A reactive cysteine, which accepts methyl groups from damaged DNA, was the most distinctive residue of this site on methylated-DNA--protein-cysteine methyltransferase. The binder was a helical miniprotein of 83 residues. All structures and binding effects described here were computed, and none was tested by experiment.

Target sequence: MSSAFPYHLFETPLGWIGIAWSERGLSRVQLPERDRAATERRLVATLPRAQAAHPAEQSAEQLPAAIAEAVAAIRRYAAGETVDFTDIAVDLGDADDFRLAIYDAARGLGFGETVTYGELAARAGHAGLARETGQALGQNPVPIVVPCHRILAAGGKIGGFSAPGGSVTKERLLNLEGVQVGPPPSAQGSFAF

Starting binder: RRRRRLRLRNREEYHEFMRFFIRRLRRRGDEDADRYERAYRDMRDDDDDDDDDDDFLAFIFHFYRQNPLFDYYLEQFLRRRRR

Predicted structure:
Amino acid sequence: MSSAFPYHLFETPLGWIGIAWSERGLSRVQLPERDRAATERRLVATLPRAQAAHPAEQSAEQLPAAIAEAVAAIRRYAAGETVDFTDIAVDLGDADDFRLAIYDAARGLGFGETVTYGELAARAGHAGLARETGQALGQNPVPIVVPCHRILAAGGKIGGFSAPGGSVTKERLLNLEGVQVGPPPSAQGSFAF
Amino acid sequence: RRRRRLRLRNREEYHEFMRFFIRRLRRRGDEDADRYERAYRDMRDDDDDDDDDDDFLAFIFHFYRQNPLFDYYLEQFLRRRRR
């Protein structure tokens, strides 16, 4: 039996975003890389390599209704709108119970809300497991919809997304939400001549 | 045959690995290497040795592990520590 791993690419103010899905919901969100081809290549590399199934790009007209709604929600979010993703179905595959609990707790964070890794772990019923929480969030296959960018180290510490050539960072997503992260600017302004 | 190390064990080893990782990104001409180094320095300069190691490691795993070269260079780093 032949099957497909369907995926779709769409342009946003953040750049080209990719998604993949199953009958259960979104299974991948690929944040923008340098361009469409780089985003597509990165997304396809994350899809399963089953011998019976191939990546298959879908046009906007081929999207199931729930997936089209997710695309529209992501577009509005990328344009700076406050969007609630809690009703977007996700397929987290074989994630263990711990990862599922962490992602569920993360999805309870609203636009502009942040917590620390330890706070999220406690909300998920796993107080004391901050390190394991960070590891689970680093394995998040559906960023934005599972909002791993809303979990910070104490003091608001962040860095960039890691793919070579990628331009979208956790900081950029938080800034889009109106959250200042990192140390505040120096108390002395730049006009001290 | 020396025993294989499965993972880094403490904060100092993670600092050593992060320096190795960033140096490898620079050698490849990774355009994000300066941004990665700046972010790591900001995190390290704010990181008191009294800070919770689990919070530090959570940040490293969450933030840098998404780079597809992270696990690759981590494995190379761990192999060079074999005897």

The binder initially met the target mainly through helix 3. Its H62 lay against target Y117, G134, L137 and C148 and hydrogen-bonded to Y117 and K170. Binder A58 and F59 also touched Y117, while binder D54 formed a salt bridge with target R131. Each variant was compared with the reference, meaning the best design up to that point.

## Variant 1: D42Q

With D42Q in binder helix 2, predicted binding was essentially unchanged. Neither aspartate nor glutamine held a lasting contact with the target, which may explain why removing the charge mattered so little. The starting design remained the reference.

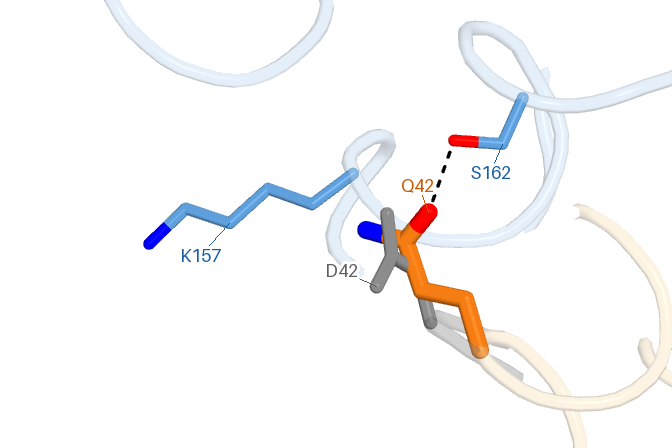
D42Q is shown with the old side chain in gray, the new one in orange, and target K157 and S162 in blue. Throughout, dashed lines are the polar contacts of just the one model drawn; the text goes by what most predictions agree on, which may be fewer bonds.

## Variant 2: Y36Q, D54M, H62Y

The combination of Y36Q, D54M and H62Y was predicted to bind far worse and was discarded. The variant could not be placed reliably, so only the old contacts offered clues. Methionine could not reproduce the salt bridge to target R131, and tyrosine may have been too large for the histidine's place beside target C148. Binder Y36 had made no stable contact, but no single replacement could be blamed or cleared.

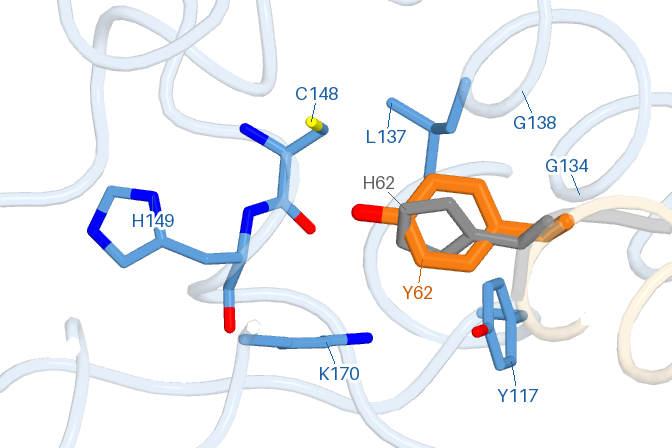
H62Y is laid onto the earlier pose among target Y117, G134, L137, C148 and K170.

## Variant 3: Y36M, A39R, P68K

Y36M and A39R in helix 2, together with P68K in a loop, reduced predicted binding and were dropped. Of the original residues, only P68 had grazed the target, at R42, and the variant's pose was uncertain. The contacts did not explain the loss.

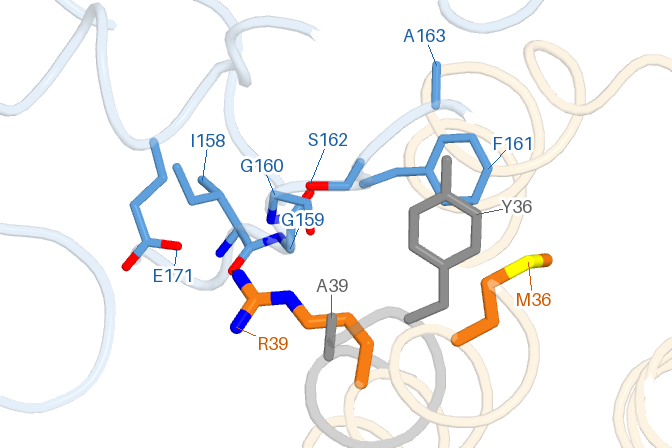
A39R and Y36M appear near target residues I158 to A163.

## Variant 4: M43G, D51Q, N67T

By the model, a variant with M43G, D51Q and N67T was about as likely to bind as the reference, which stayed in place. Binder positions 43 and 67 had no persistent contact before or after, and loop residue 51 traded a faint touch on target K157 for one on A153. The pose shifted and binder F63 settled against target K170, without net benefit.

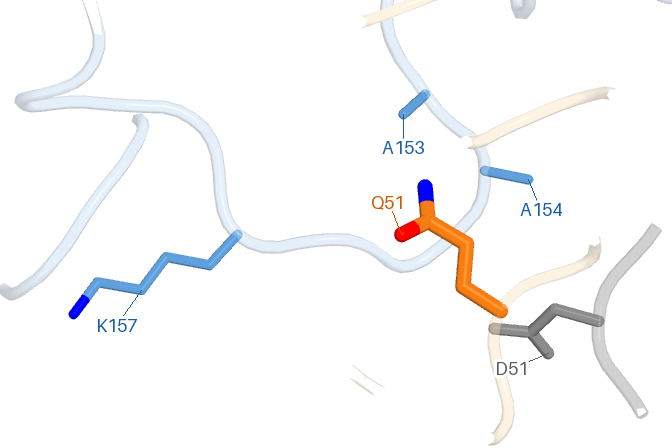
D51Q is drawn with target A153, A154 and K157.

## Variant 5: A58Q

The single replacement A58Q in helix 3 was far inferior by the score and was rejected. Alanine had rested against target Y117 and R131, whereas the glutamine variant had no dependable pose. A space that suited a methyl group was probably too tight for a long polar side chain.

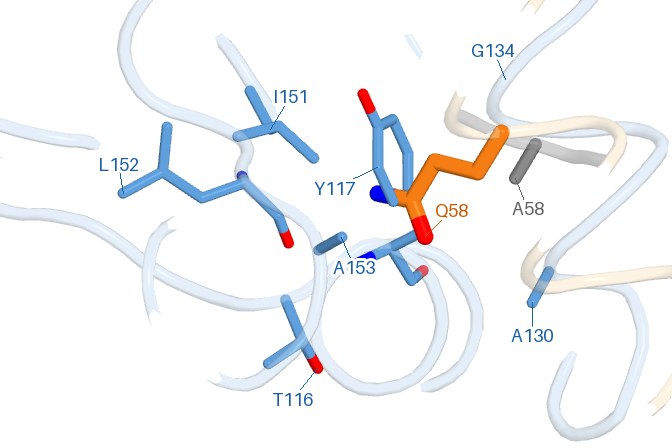
A58Q is superimposed on the earlier pose beside target Y117, A130, G134 and I151.

## Variant 6: F63Y

F63Y in helix 3 left predicted binding about the same and was not kept. Phenylalanine had only brushed target G160, S162 and K170, while tyrosine sat against A163 and K170. In the shifted pose, binder R35 also gained a hydrogen bond to the backbone of target G165. Added contacts alone did not make a better design.

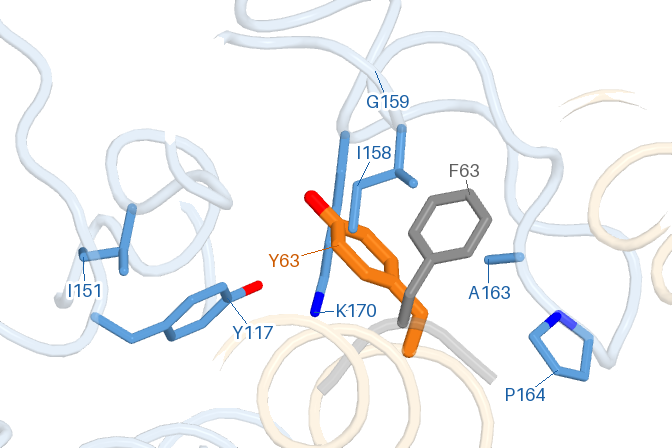
F63Y is shown near target Y117, A163, P164 and K170.

## Variant 7: E31Q

The loop replacement E31Q was level with the reference by the score and was set aside. It removed a charge while preserving size, at a position where neither side chain consistently reached the target.

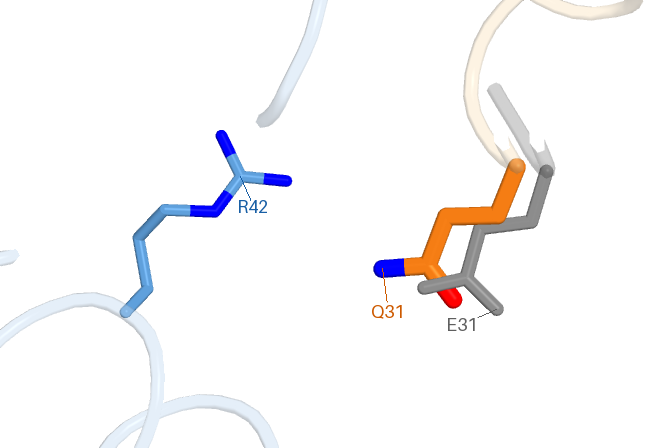
E31Q appears with target R42, the old binder laid onto the new pose.

## Variant 8: A58G

A58G was predicted to bind about equally well, so the reference stood. Glycine kept only light contact with target Y117, A130, R131 and G134. Binder D55 left target A153 and A154 to hydrogen-bond with the backbone of Y117 and G118, and binder D46 gained a salt bridge to target K157. Together with A58Q, this suggested that position 58 tolerated losing volume much more readily than gaining it.

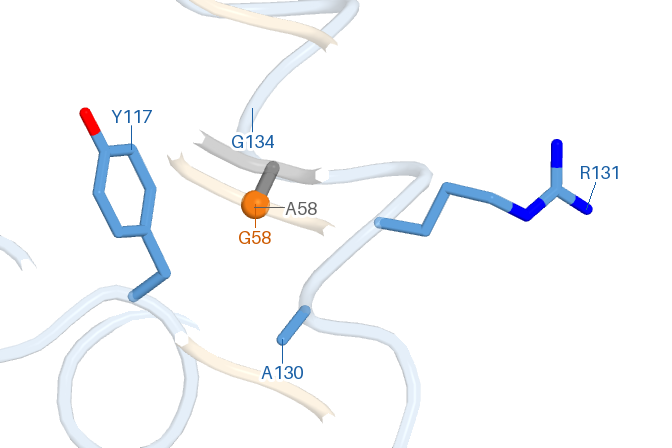
A58G is drawn among target Y117, A130, R131 and G134.

## Variant 9: A39Y, R65A

With A39Y in helix 2 and R65A in helix 3, the modelled interface improved, and this variant became the reference. Tyrosine lightly touched target G160 and F161, where alanine had made no lasting contact. Binder R65 had only skimmed target Q135 and Q139, but A65 rested against Q135.

Elsewhere, binder R7 met target R131, binder Q66 met G138, and binder D71 hydrogen-bonded to Q135. Removing the long arginine may have let the helices fit more closely, although the two replacements were never tested separately.

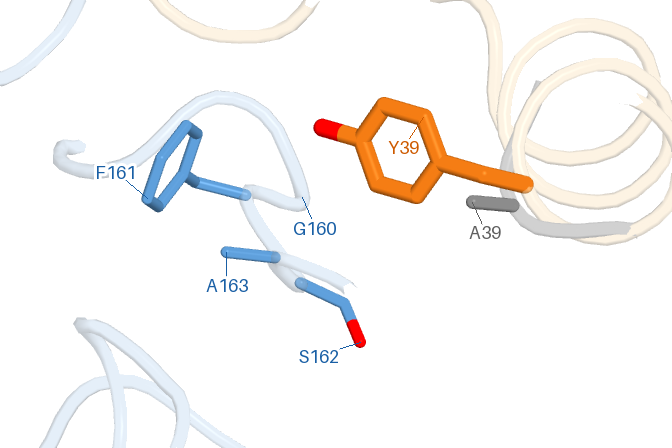
A39Y is shown near target G160 to A163, the old binder laid onto the new pose.

## Variant 10: R35H, H62I, Q66K

R35H, H62I and Q66K together made the design much less likely to bind, by the model, and were discarded. No trustworthy pose emerged. In the reference, binder R35 had touched target P164, Q66 had touched G138, and H62 had hydrogen-bonded to Y117 and K170, which an isoleucine side chain cannot do. Both variants lacking H62 fared badly, suggesting a need for its compact polar ring, but each carried other replacements.

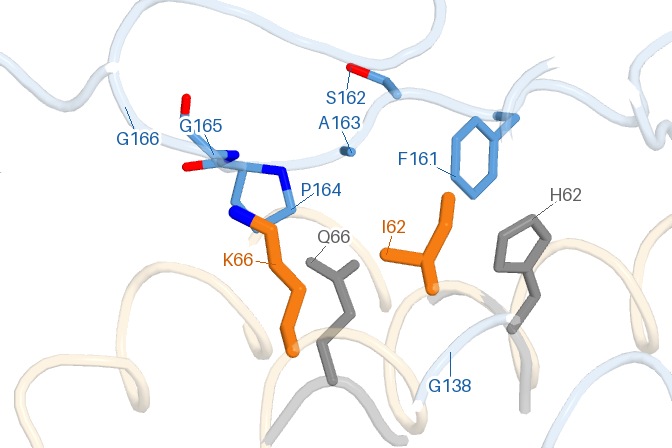
H62I and Q66K are laid onto the earlier pose, with target G138 and F161 to G166.

## Variant 11: D46E, F63Y

Pairing D46E with F63Y improved predicted binding, and both were carried forward. Position 46 in helix 2 had no stable target contact with either acid. Binder residue 63 exchanged packing on target F161 for a slight touch on A163, and binder Q66 lost its packing on G138. These contacts did not account for the gain, and F63Y alone had been neutral in the starting design.

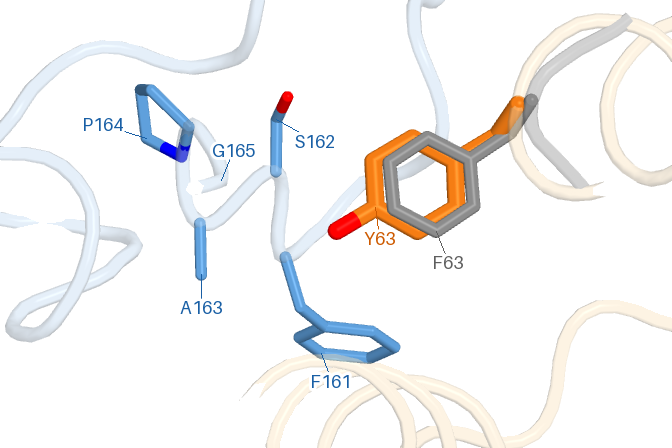
F63Y appears beside target residues F161 to G165.

## Variant 12: L57E, Q66G

The modelled interface deteriorated with L57E and Q66G, both in helix 3, and neither was kept. Glutamate preserved the leucine's contact with target R131 and added a salt bridge. However, the pose shifted, and R131 lost its salt bridge to binder D54 and its hydrogen bond to the binder L8 backbone. The two acids may have competed for one arginine.

Binder residue 66 also lost its backbone hydrogen bond to target G138, and A65 came off Q135, although Y63 gained contact with K170. Either replacement could have caused the decline.

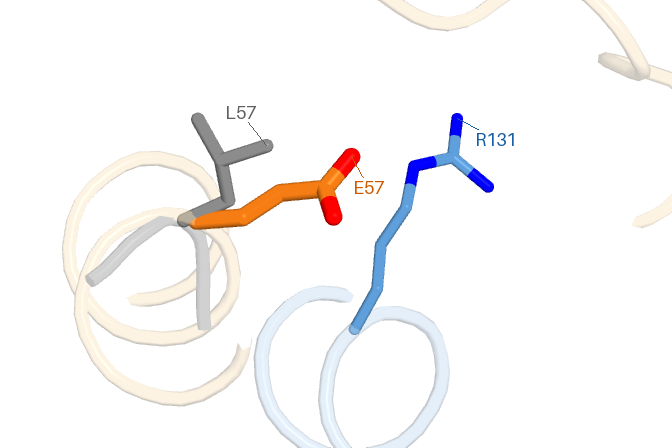
L57E is drawn with target R131.

## Variant 13: D51Q, F59V, Y72R

A variant carrying D51Q, F59V and Y72R was superior by the score and became the reference. In helix 3, F59 had lain against target A153 and I158, while the smaller valine met Y117, A153 and G159. Binder residue 51 gave up a salt bridge to target K157, binder R35 gained one to E33, and position 72 in helix 4 still had no steady partner. A snugger fit of valine beside Y117 was a plausible cause, though it was not isolated.

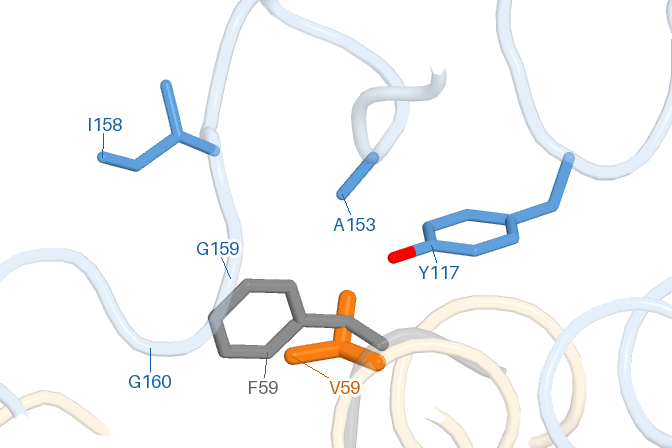
F59V is shown with target Y117, A153, I158, G159 and G160.

## Variant 14: I60V

I60V in helix 3 was predicted to bind better and was retained. Neither side chain made steady contact with the target, so the effect was probably indirect, perhaps through packing within the binder. Binder Y39 gained a hydrogen bond to the backbone of target G159. Binder Q66 traded its backbone hydrogen bond with G138 for packing, and F61 lost contact with R131.

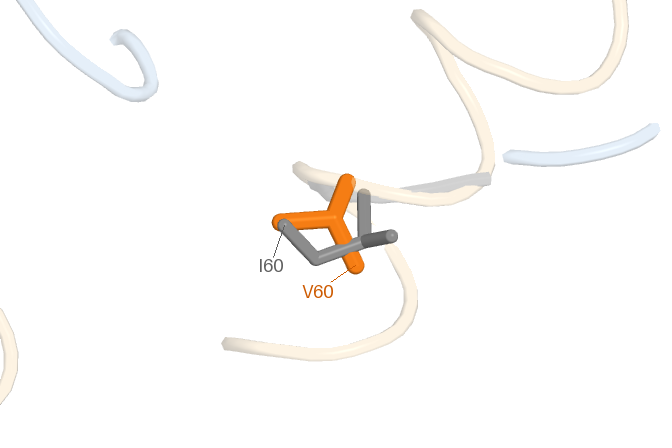
I60V is shown with no target residue close enough to be drawn.

## Variant 15: D42Q

D42Q, now made in the updated reference, left predicted binding essentially unchanged and was not adopted. As before, neither side chain engaged the target in a lasting way.

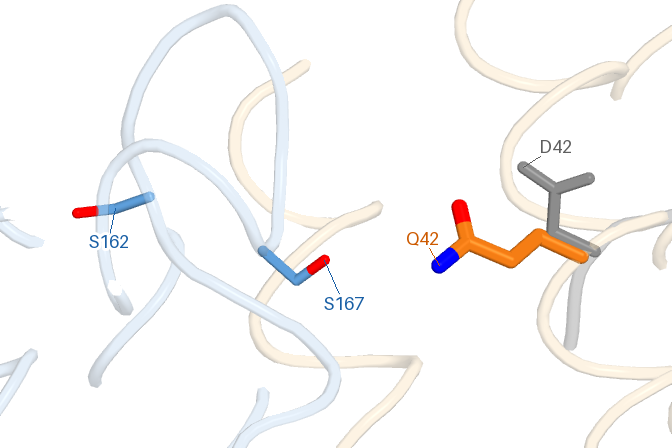
D42Q appears with target S162 and S167.

## Variant 16: Q66G

On its own, Q66G reduced predicted binding and was rejected. The glutamine's packing against target G138 gave way to a hydrogen bond between backbones. Binder Y39 and M43 lost their hold on target G159, and V59 left Y117, while F61 gained contact with R131 and H62 with G160. Glycine offers no side chain for packing and tends to loosen helices, which may also have contributed in variant 12.

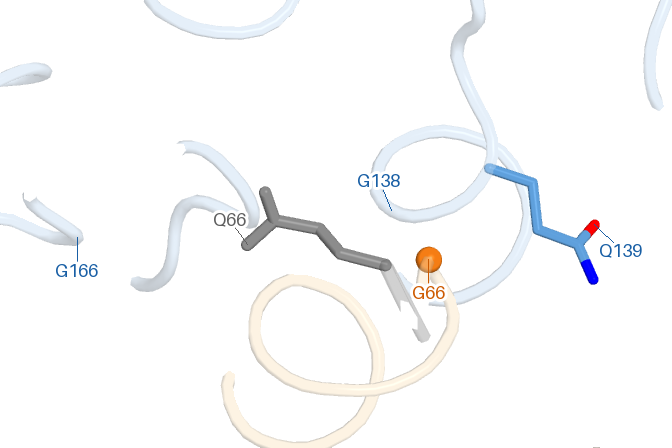
Q66G is drawn with target G138, Q139 and G166.

## What the predictions favored

The best design was variant 14, predicted to bind far better than the start and with a confidently modelled interface. It carried A39Y, D46E, D51Q, F59V, I60V, F63Y, R65A and Y72R.

Final binder: RRRRRLRLRNREEYHEFMRFFIRRLRRRGDEDADRYERYYRDMRDEDDDDQDDDDFLAVVFHYYAQNPLFDRYLEQFLRRRRR

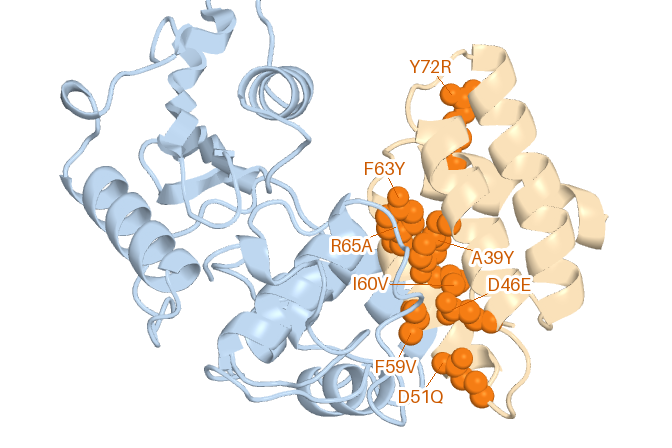
The final complex is shown with the target in pale blue, the binder in pale orange, and side chains that differ from the start as orange spheres.

The predictions favored an interface centered on binder helix 3, with histidine at 62 against target Y117 and C148. Around it they favored compact side chains: alanine or glycine at 58 and, on evidence from combined replacements, valine at 59 and alanine at 65. Glutamine at 66 covered target G138, while binder D54 and L57 offered target R131 an acid and a nonpolar surface. At the margins, binder Y39 hydrogen-bonded to target G159, and binder D71 to Q135 and Q139.

The changes to avoid, by the model, were a long side chain at 58, glycine at 66 and, less certainly, loss of the histidine at 62.